The target is an HTH marR-type domain-containing protein from Actinomycetes.

Target sequence: MTTSSADAPEHLRLAEALVRMTHVVQQVFSEESRRLGLTSPQAQLMCQLTEGPVGMTELSRSLHLERSSLSGLVDRVERRALVRRVPDDCDRRVNRIALTEEGDSLAHEVHNAISKQLEELTDAARVADAGAMTSALLRIAEHYDATRS

Starting binder sequence: PSAEEERYRYRISLLLGKIALEQRKEAIYDAMEDAEAEGDEEAKERLAKALREVMEAIERLERMYKEALKQ

This is the structural model for those sequences.
Amino acid sequence: MTTSSADAPEHLRLAEALVRMTHVVQQVFSEESRRLGLTSPQAQLMCQLTEGPVGMTELSRSLHLERSSLSGLVDRVERRALVRRVPDDCDRRVNRIALTEEGDSLAHEVHNAISKQLEELTDAARVADAGAMTSALLRIAEHYDATRS
Amino acid sequence: PSAEEERYRYRISLLLGKIALEQRKEAIYDAMEDAEAEGDEEAKERLAKALREVMEAIERLERMYKEALKQ
């Protein structure tokens, strides 16, 4: 049986801090994306494509969007010439989504803007050991990825 | 669960609600691009109303969160 109120609230304080940081990152992402002329869903789609073309099924899963919603999002970004549909090498009936040259440049600008804003926020908050914090967060994220159920 | 644990759980649920509403707000902005491009005035009005409602809900959750922190 856990013993004191201090012990019990500590793991809840961590949970709240992580959820609050999720909101902060969400806000920074939306603000910087909008500054570059993108809605958050558009920027999220483009960020998923920076490592190469991705299929619609995989995008649907990673973005947590139903196929019809994803298709509409892709159409909007394609109309801006930021992505294009390309045939899959293994199955020509399946289309993958790829960044155009301009889309790739803009996706990198989004990434850089967000990273810079988060760095400035961390610096302004005077985090005592940012390196240790980074390592701890990455270990948690990597563990989650490795044991996904 | 203790009263202190219930307070933390309450604050966490408010934050999760804000996260979900912010995602919906961004989805509404995105959908408005189609309505603007198509000149669909009925859709634009419907989306503007939904946007106002989401923004009001976010403000309510923020106030509730700030009040819960004072406890």
């Amino acid at each position: 049986m856990t013993t004191s109120s201090a012990d019990a609230p500590e793991h809840l304080r961590l949970a709240e801090a992580l959820v609050r940081m999720t909101h902060v990152v969400q806000q920074v992402f939306s603000e910087e994306s909008r500054r570059l002329g993108l809605t958050s869903p558009q920027a999220q789609l483009m960020c998923q494509l920076t490592e190469g073309p991705v299929g619609m099924t995989e995008l649907s899963r990673s973005l947590h969007l139903e196929r019809s919603s994803l298709s509409g999002l892709v159409d909007r970004v394609e109309r801006r010439a930021l992505v294009r549909r390309v045939p899959d090498d293994c199955d020509r009936r399946v289309n993958r989504i790829a960044l155009t040259e301009e889309g790739d440049s803009l996706a990198h600008e989004v990434h850089n803007a967000i990273s810079k804003q988060l760095e400035e926020l961390t610096d302004a908050a005077r985090v005592a050991d940012a390196g240790a914090m980074t390592s701890a967060l990455l270990r948690i994220a990597e563990h989650y990825d490795a044991t996904r159920s | 669960p203790s009263a202190e644990e219930e307070r933390y759980r309450y604050r966490i649920s408010l934050l999760l609600g804000k996260i979900a509403l912010e995602q919906r707000k961004e989805a509404i902005y995105d959908a408005m691009e189609d309505a603007e491009a198509e000149g669909d005035e009925e859709a634009k009005e419907r989306l503007a109303k939904a946007l106002r409602e989401v923004m009001e809900a976010i403000e309510r959750l923020e106030r509730m969160y700030k009040e819960a922190l004072k406890q």

All structures and effects described here are predictions from a model, and none has been checked by experiment.

## Trial 1

What happens when R7N and D30E are made together in the binder's first helix?

The pair is predicted to boost binding. Position 7 has no lasting contact with the target as either residue. Binder E30 keeps the hydrogen bonds that D30 makes to target T39 and Q42 and its salt bridge to R76, and the longer side chain also rests against Q42. That closer fit may help, but neither mutation is tested alone. Both enter the parent sequence, the best design so far and the basis for the next trial.

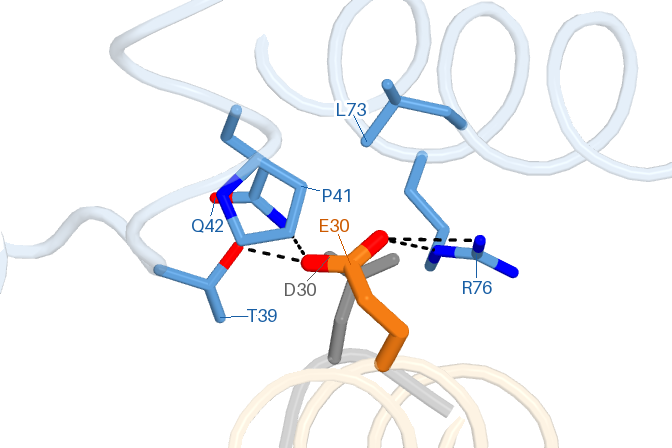
D30E, with the old side chain in gray, the new one in orange, and target residues including T39, Q42 and R76 in blue. Only one of the repeated predictions is pictured each time, with dashes for its possible hydrogen bonds; a bond that most other predictions lack is treated as absent in the text.

## Trial 2

How does the binder fare with I12Y in the first helix and L69R in the second?

Predicted affinity is lower, so neither is kept. Binder I12 lies against target A15 and E16, whereas Y12 meets A15 and V19. Binder L69 only grazes target E16; R69 forms a salt bridge with it but also comes near the positive R20. Binder Y65 gains contact with target R20, while E5, Y8 and L16 lose contacts with target L12, R13 and V19, respectively. The bulky ring or the charge repulsion could be responsible.

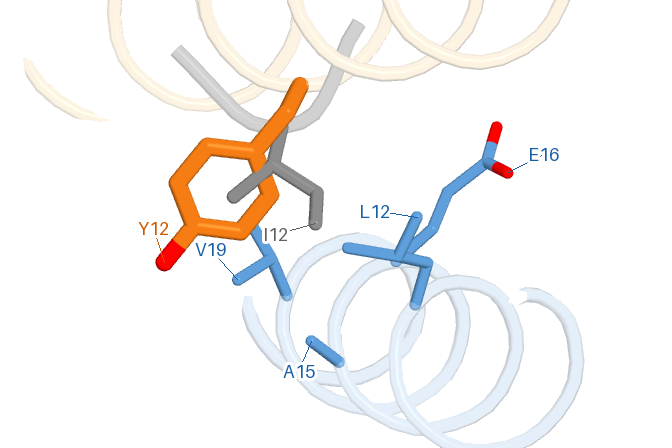
I12Y with target L12, A15, E16 and V19.

## Trial 3

What does E22K, a charge reversal in the first helix, do?

The design is predicted to bind much more weakly, and E22 stays. The glutamate fits against target H23, Q26 and Q27, while lysine retains only a hydrogen bond to Q27. Binder I19 also loses its backbone hydrogen bond to target Q26, which suggests that lysine unsettles the middle of the interface.

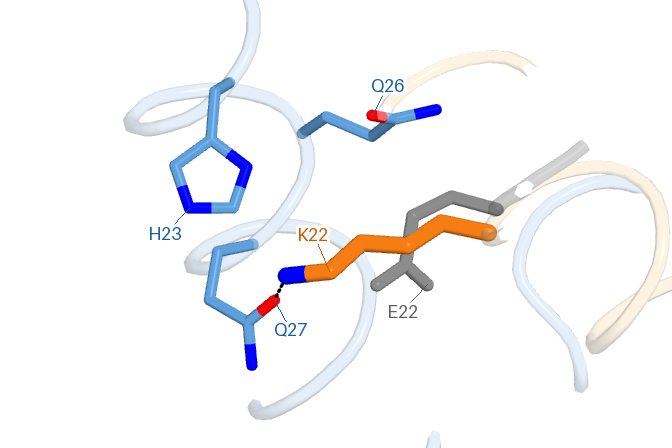
E22K with target H23, Q26 and Q27.

## Trial 4

What is the effect of Q23E, one position along the same helix?

The predicted effect is positive, and E23 joins the parent sequence. Both glutamine and glutamate merely brush target Q26, so the contacts do not explain the gain.

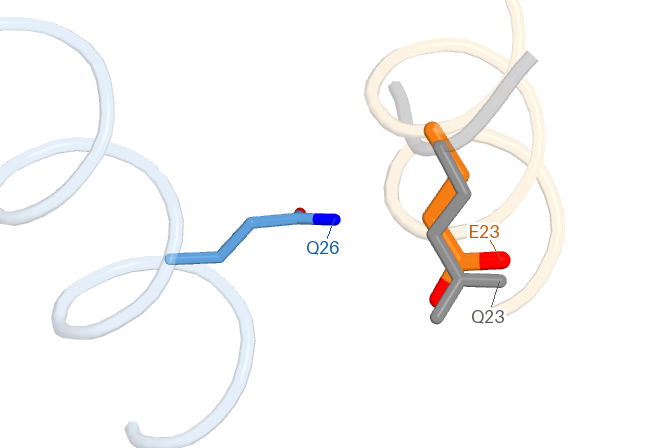
Q23E beside target Q26.

## Trial 5

Does E5D, near the start of the first helix, alter binding?

It is predicted to diminish binding and is dropped. Binder E5 leans on target L12, but aspartate makes no stable contact, and binder I12 loses touch with target A15. The charge is unchanged, so the likely cause is the shorter reach of aspartate, perhaps along with its poorer fit in a helix.

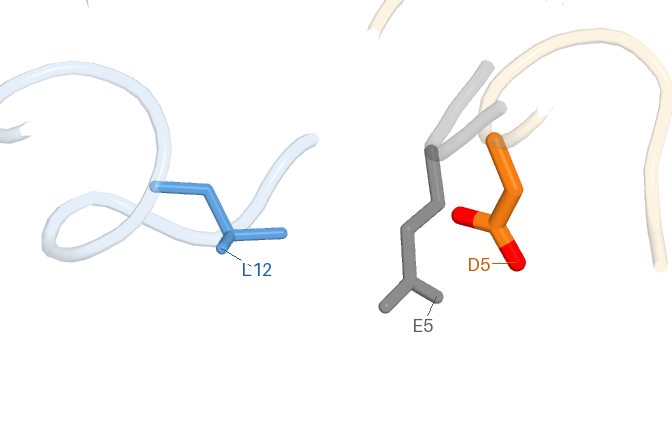
E5D beside target L12.

## Trial 6

What follows from E33Q, late in the first helix?

Predicted affinity is essentially unchanged, and the parent sequence keeps E33. Either side chain hydrogen-bonds to target Q42. An amide can do this as well as a carboxylate, so the negative charge appears dispensable here.

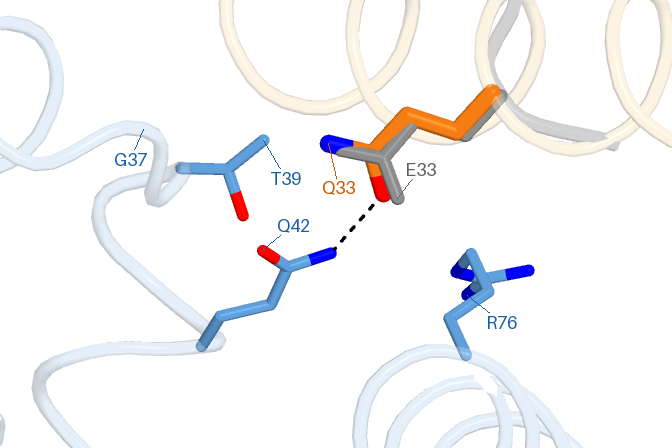
E33Q with target T39, Q42 and R76.

## Trial 7

How does R11H in the first helix compare with the parent sequence?

It is predicted to bind worse, so R11 remains. Arginine lies against target E16 and forms a salt bridge with it. Histidine still touches E16 but offers a hydrogen bond instead. Being shorter and mostly uncharged at neutral pH, it is probably a weaker partner for this acidic residue.

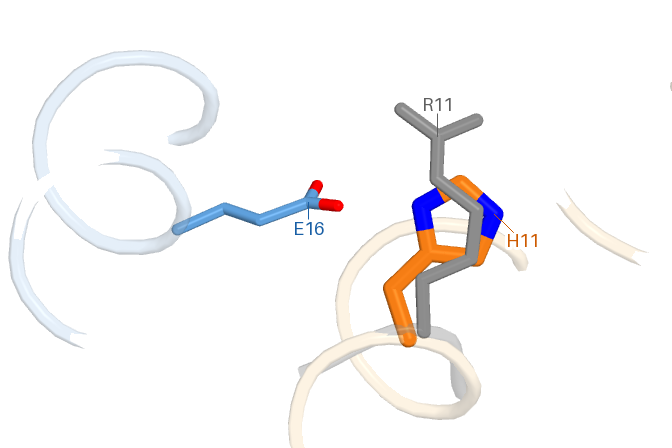
R11H beside target E16.

## Trial 8

What comes of E26A in the binder's first helix?

The predicted effect is strongly negative, and the mutation is discarded. Binder E26 hydrogen-bonds to the backbone of target S40 and sits against S40 and P41, at the start of a target helix. Alanine keeps only the P41 contact. Backbone NH groups at the start of a helix often lack partners, so a long side chain that accepts a hydrogen bond plausibly suits this spot.

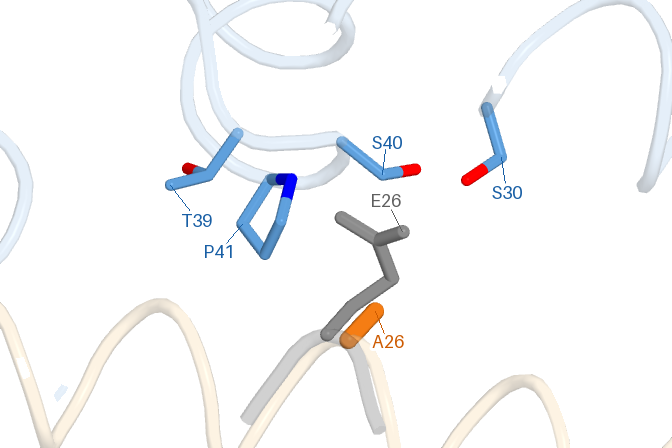
E26A with target T39, S40 and P41.

## Trial 9

What does E4L do at the beginning of the first helix?

The design is predicted to bind about as well as before, and E4 is retained. In the parent sequence, E4 touches target T3, S4, S5 and A8 and hydrogen-bonds to the backbone of S4 and S5. Leucine holds none of these contacts. They lie at the target's N-terminus, which may be too mobile for them to contribute much.

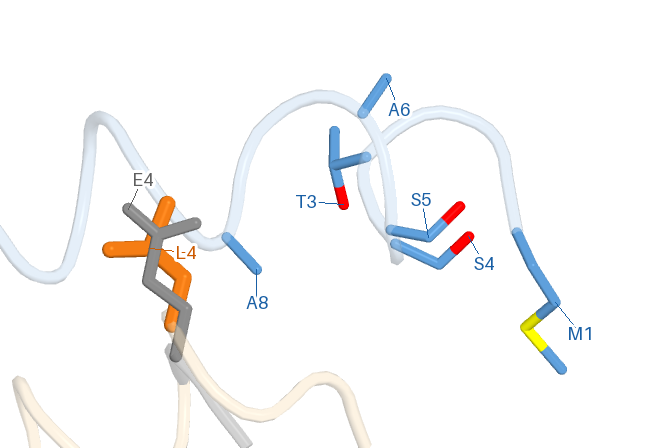
E4L with target T3, S4, S5 and A8.

## Trial 10

How does the design respond to E30S in the first helix?

Predicted affinity is much lower, so E30 stays. Serine gives up the hydrogen bonds to target T39 and Q42 and the salt bridge to R76, which it now hardly reaches. Binder E26 gains a salt bridge to target R34 but loses contact with P41. Both aspartate and glutamate engage T39, Q42 and R76 at once, and serine, short and neutral, apparently cannot stand in for them.

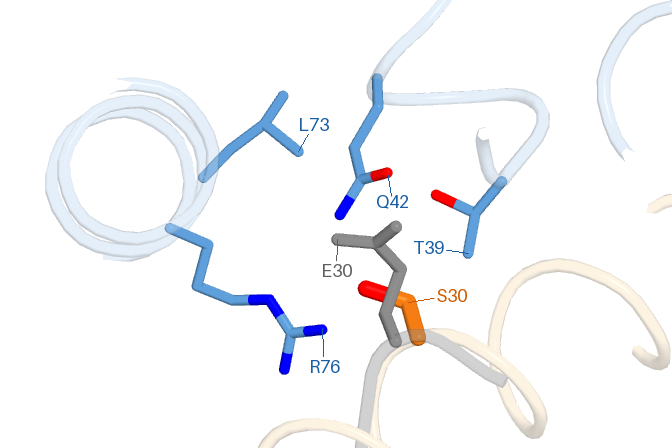
E30S with target T39, Q42 and R76.

## Trial 11

What happens when E5D is combined with E26Q, both in the first helix?

The combination is predicted to bind more weakly and is not carried forward. Binder D5 again loses target L12, and binder I12 loses target A15. Binder Q26 preserves the backbone hydrogen bond to target S40 and the contacts with S40 and P41, adding a hydrogen bond to target S30. Binder E22 trades its contact with target H23 for a hydrogen bond to that same serine. Since E5D alone is unfavorable, it could account for the decline.

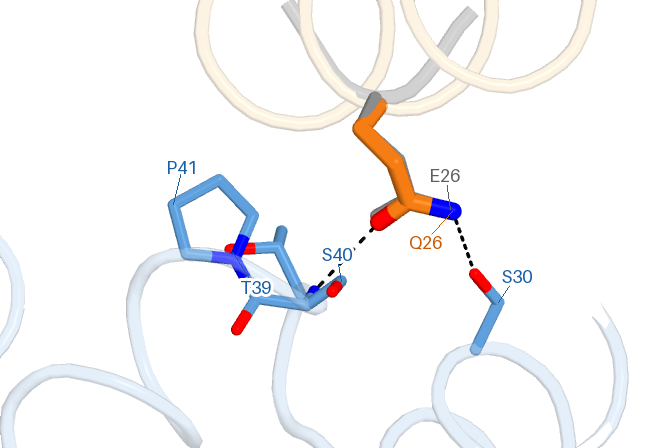
E26Q with target S30, S40 and P41.

## Trial 12

What is the result of K18L, midway along the first helix?

The binder is predicted to bind more tightly, and L18 becomes part of the parent sequence. Both side chains rest on target H23, but leucine may offer the ring a better nonpolar surface without bringing a positive charge close. Other binder residues shift too: E22 leaves target H23 and hydrogen-bonds to target S30, and E26 gains a salt bridge to target R34. The benefit need not be purely local.

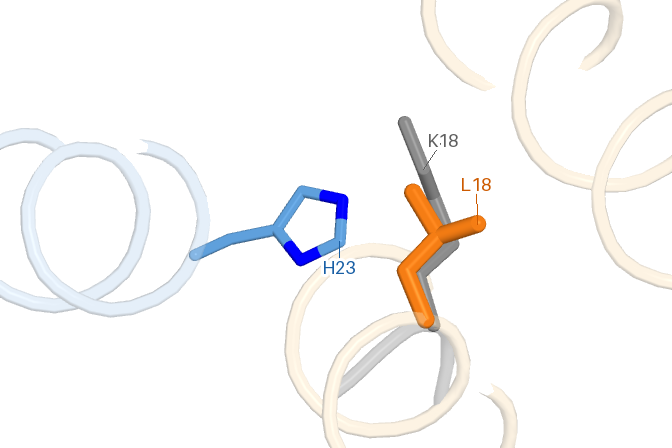
K18L beside target H23.

## Trial 13

What does E26Q do on its own in this parent sequence?

The predicted effect is neutral, and E26 is kept. Glutamine loses the salt bridge to target R34, but binder K25 also no longer sits near that like charge. The hydrogen bond to the target S40 backbone and the contacts with S40 and P41 survive. Set beside E26A, this suggests that reach and hydrogen bonding matter more here than negative charge. It also supports E5D as the cause of the decline in trial 11.

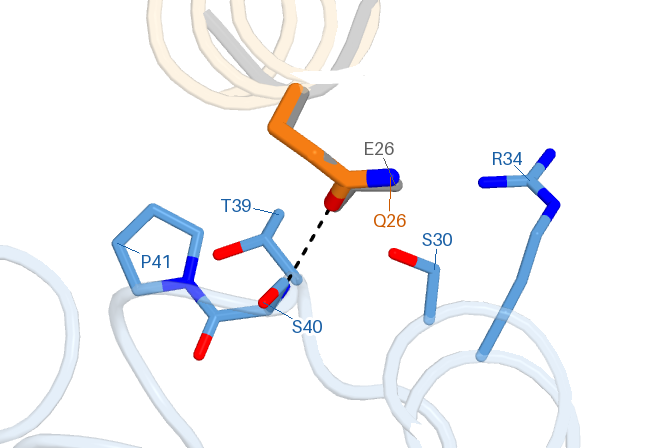
E26Q with target R34, S40 and P41.

## Trial 14

How does Y8D in the first helix affect the design?

The mutation is predicted to diminish binding, so the tyrosine stays. Binder Y8 spreads across target L12, R13 and E16. Aspartate touches only L12 and puts a negative charge near E16. Lost surface and charge repulsion probably both contribute.

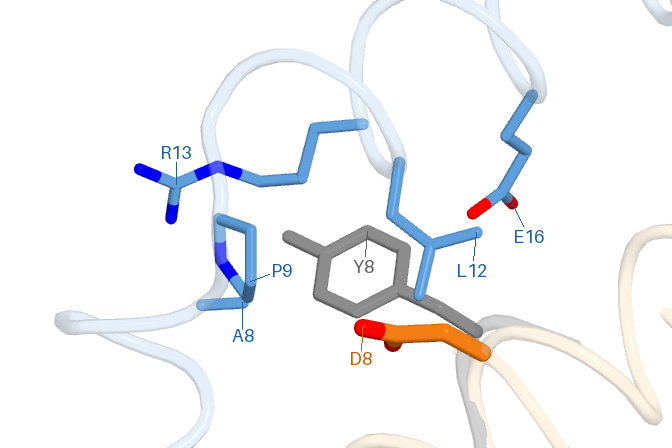
Y8D with target L12, R13 and E16.

## Trial 15

What do E5I and E26R do together in the first helix?

This design is predicted to bind far worse, and both mutations are set aside. Binder I5 keeps contact with target L12 and adds P9. Binder R26 still lies against target S40 and P41 and hydrogen-bonds to Q44, but the S40 backbone hydrogen bond and the R34 salt bridge are gone. Binder E30 also loses its hydrogen bond to target Q42. E26R is the likelier cause, since arginine, like alanine, lacks the S40 bond, although the two mutations are not separated.

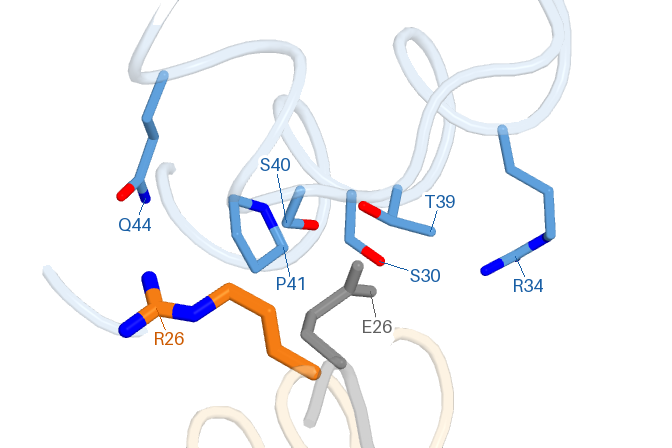
E26R with target R34, S40, P41 and Q44.

## Trial 16

What about E62K, a charge reversal in the second helix?

Predicted affinity stays about level, and the parent sequence keeps E62. Either residue only skims target Q27, so this position appears peripheral. Binder E22 loses its hydrogen bond to target S30 at no evident cost.

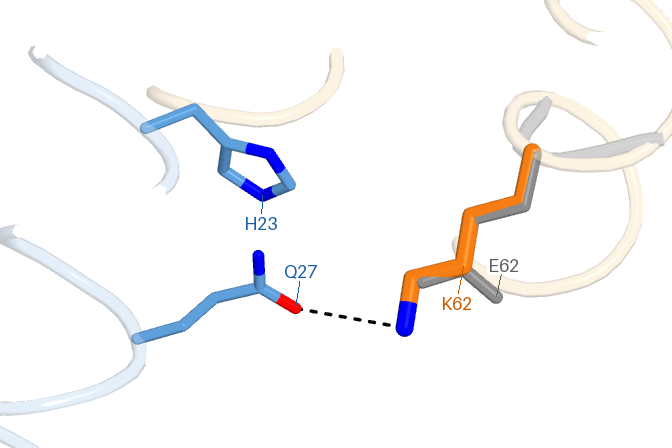
E62K with target H23 and Q27.

## The final design

The best design overall comes from trial 12 and carries R7N, K18L, Q23E and D30E. It is predicted to bind far better than the starting sequence, and its interface is modelled with confidence.

Final binder sequence: PSAEEENYRYRISLLLGLIALEERKEAIYEAMEDAEAEGDEEAKERLAKALREVMEAIERLERMYKEALKQ

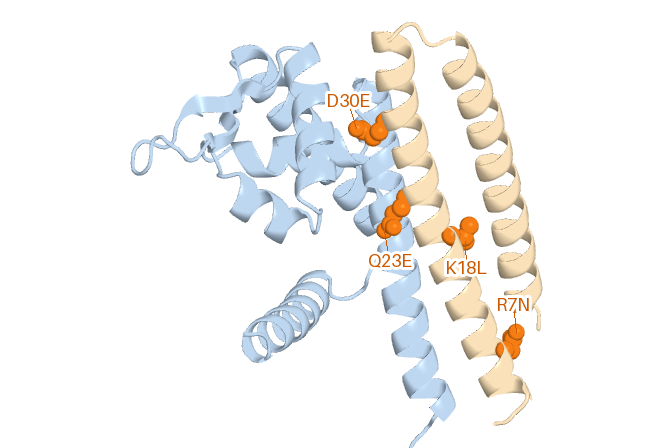
The final complex, with the target in pale blue, the binder in pale orange and the side chains that differ from the start as orange spheres.

## What this target wants from a binder

The predictions favor one long binder helix carrying nearly the whole interface. Its early turns cover target L12 through H23. They favor a side chain with enough reach at position 5, a broad ring like Y8, and a positive R11 facing target E16. Binder I12, L15, L16 and I19 supply nonpolar contact throughout, though none is varied alone, and leucine is preferred to lysine at position 18, against target H23.

The later turns are polar. The predictions favor glutamate over lysine at position 22, near target Q26, and glutamate over glutamine at 23 for reasons the contacts leave open. Position 26 does best with glutamate or glutamine reaching the target S40 backbone. Position 30 calls for an acid that engages target T39, Q42 and R76, while the untested binder D34 pairs with target R76 and R79. Positions 4, 33 and 62 tolerate the substitutions tried.

The changes predicted to be most costly are lysine at 22 and small side chains at 26 or 30, probably along with arginine at 26. Aspartate at 5 or 8, histidine at 11 and the pairing of I12Y with L69R are also best avoided.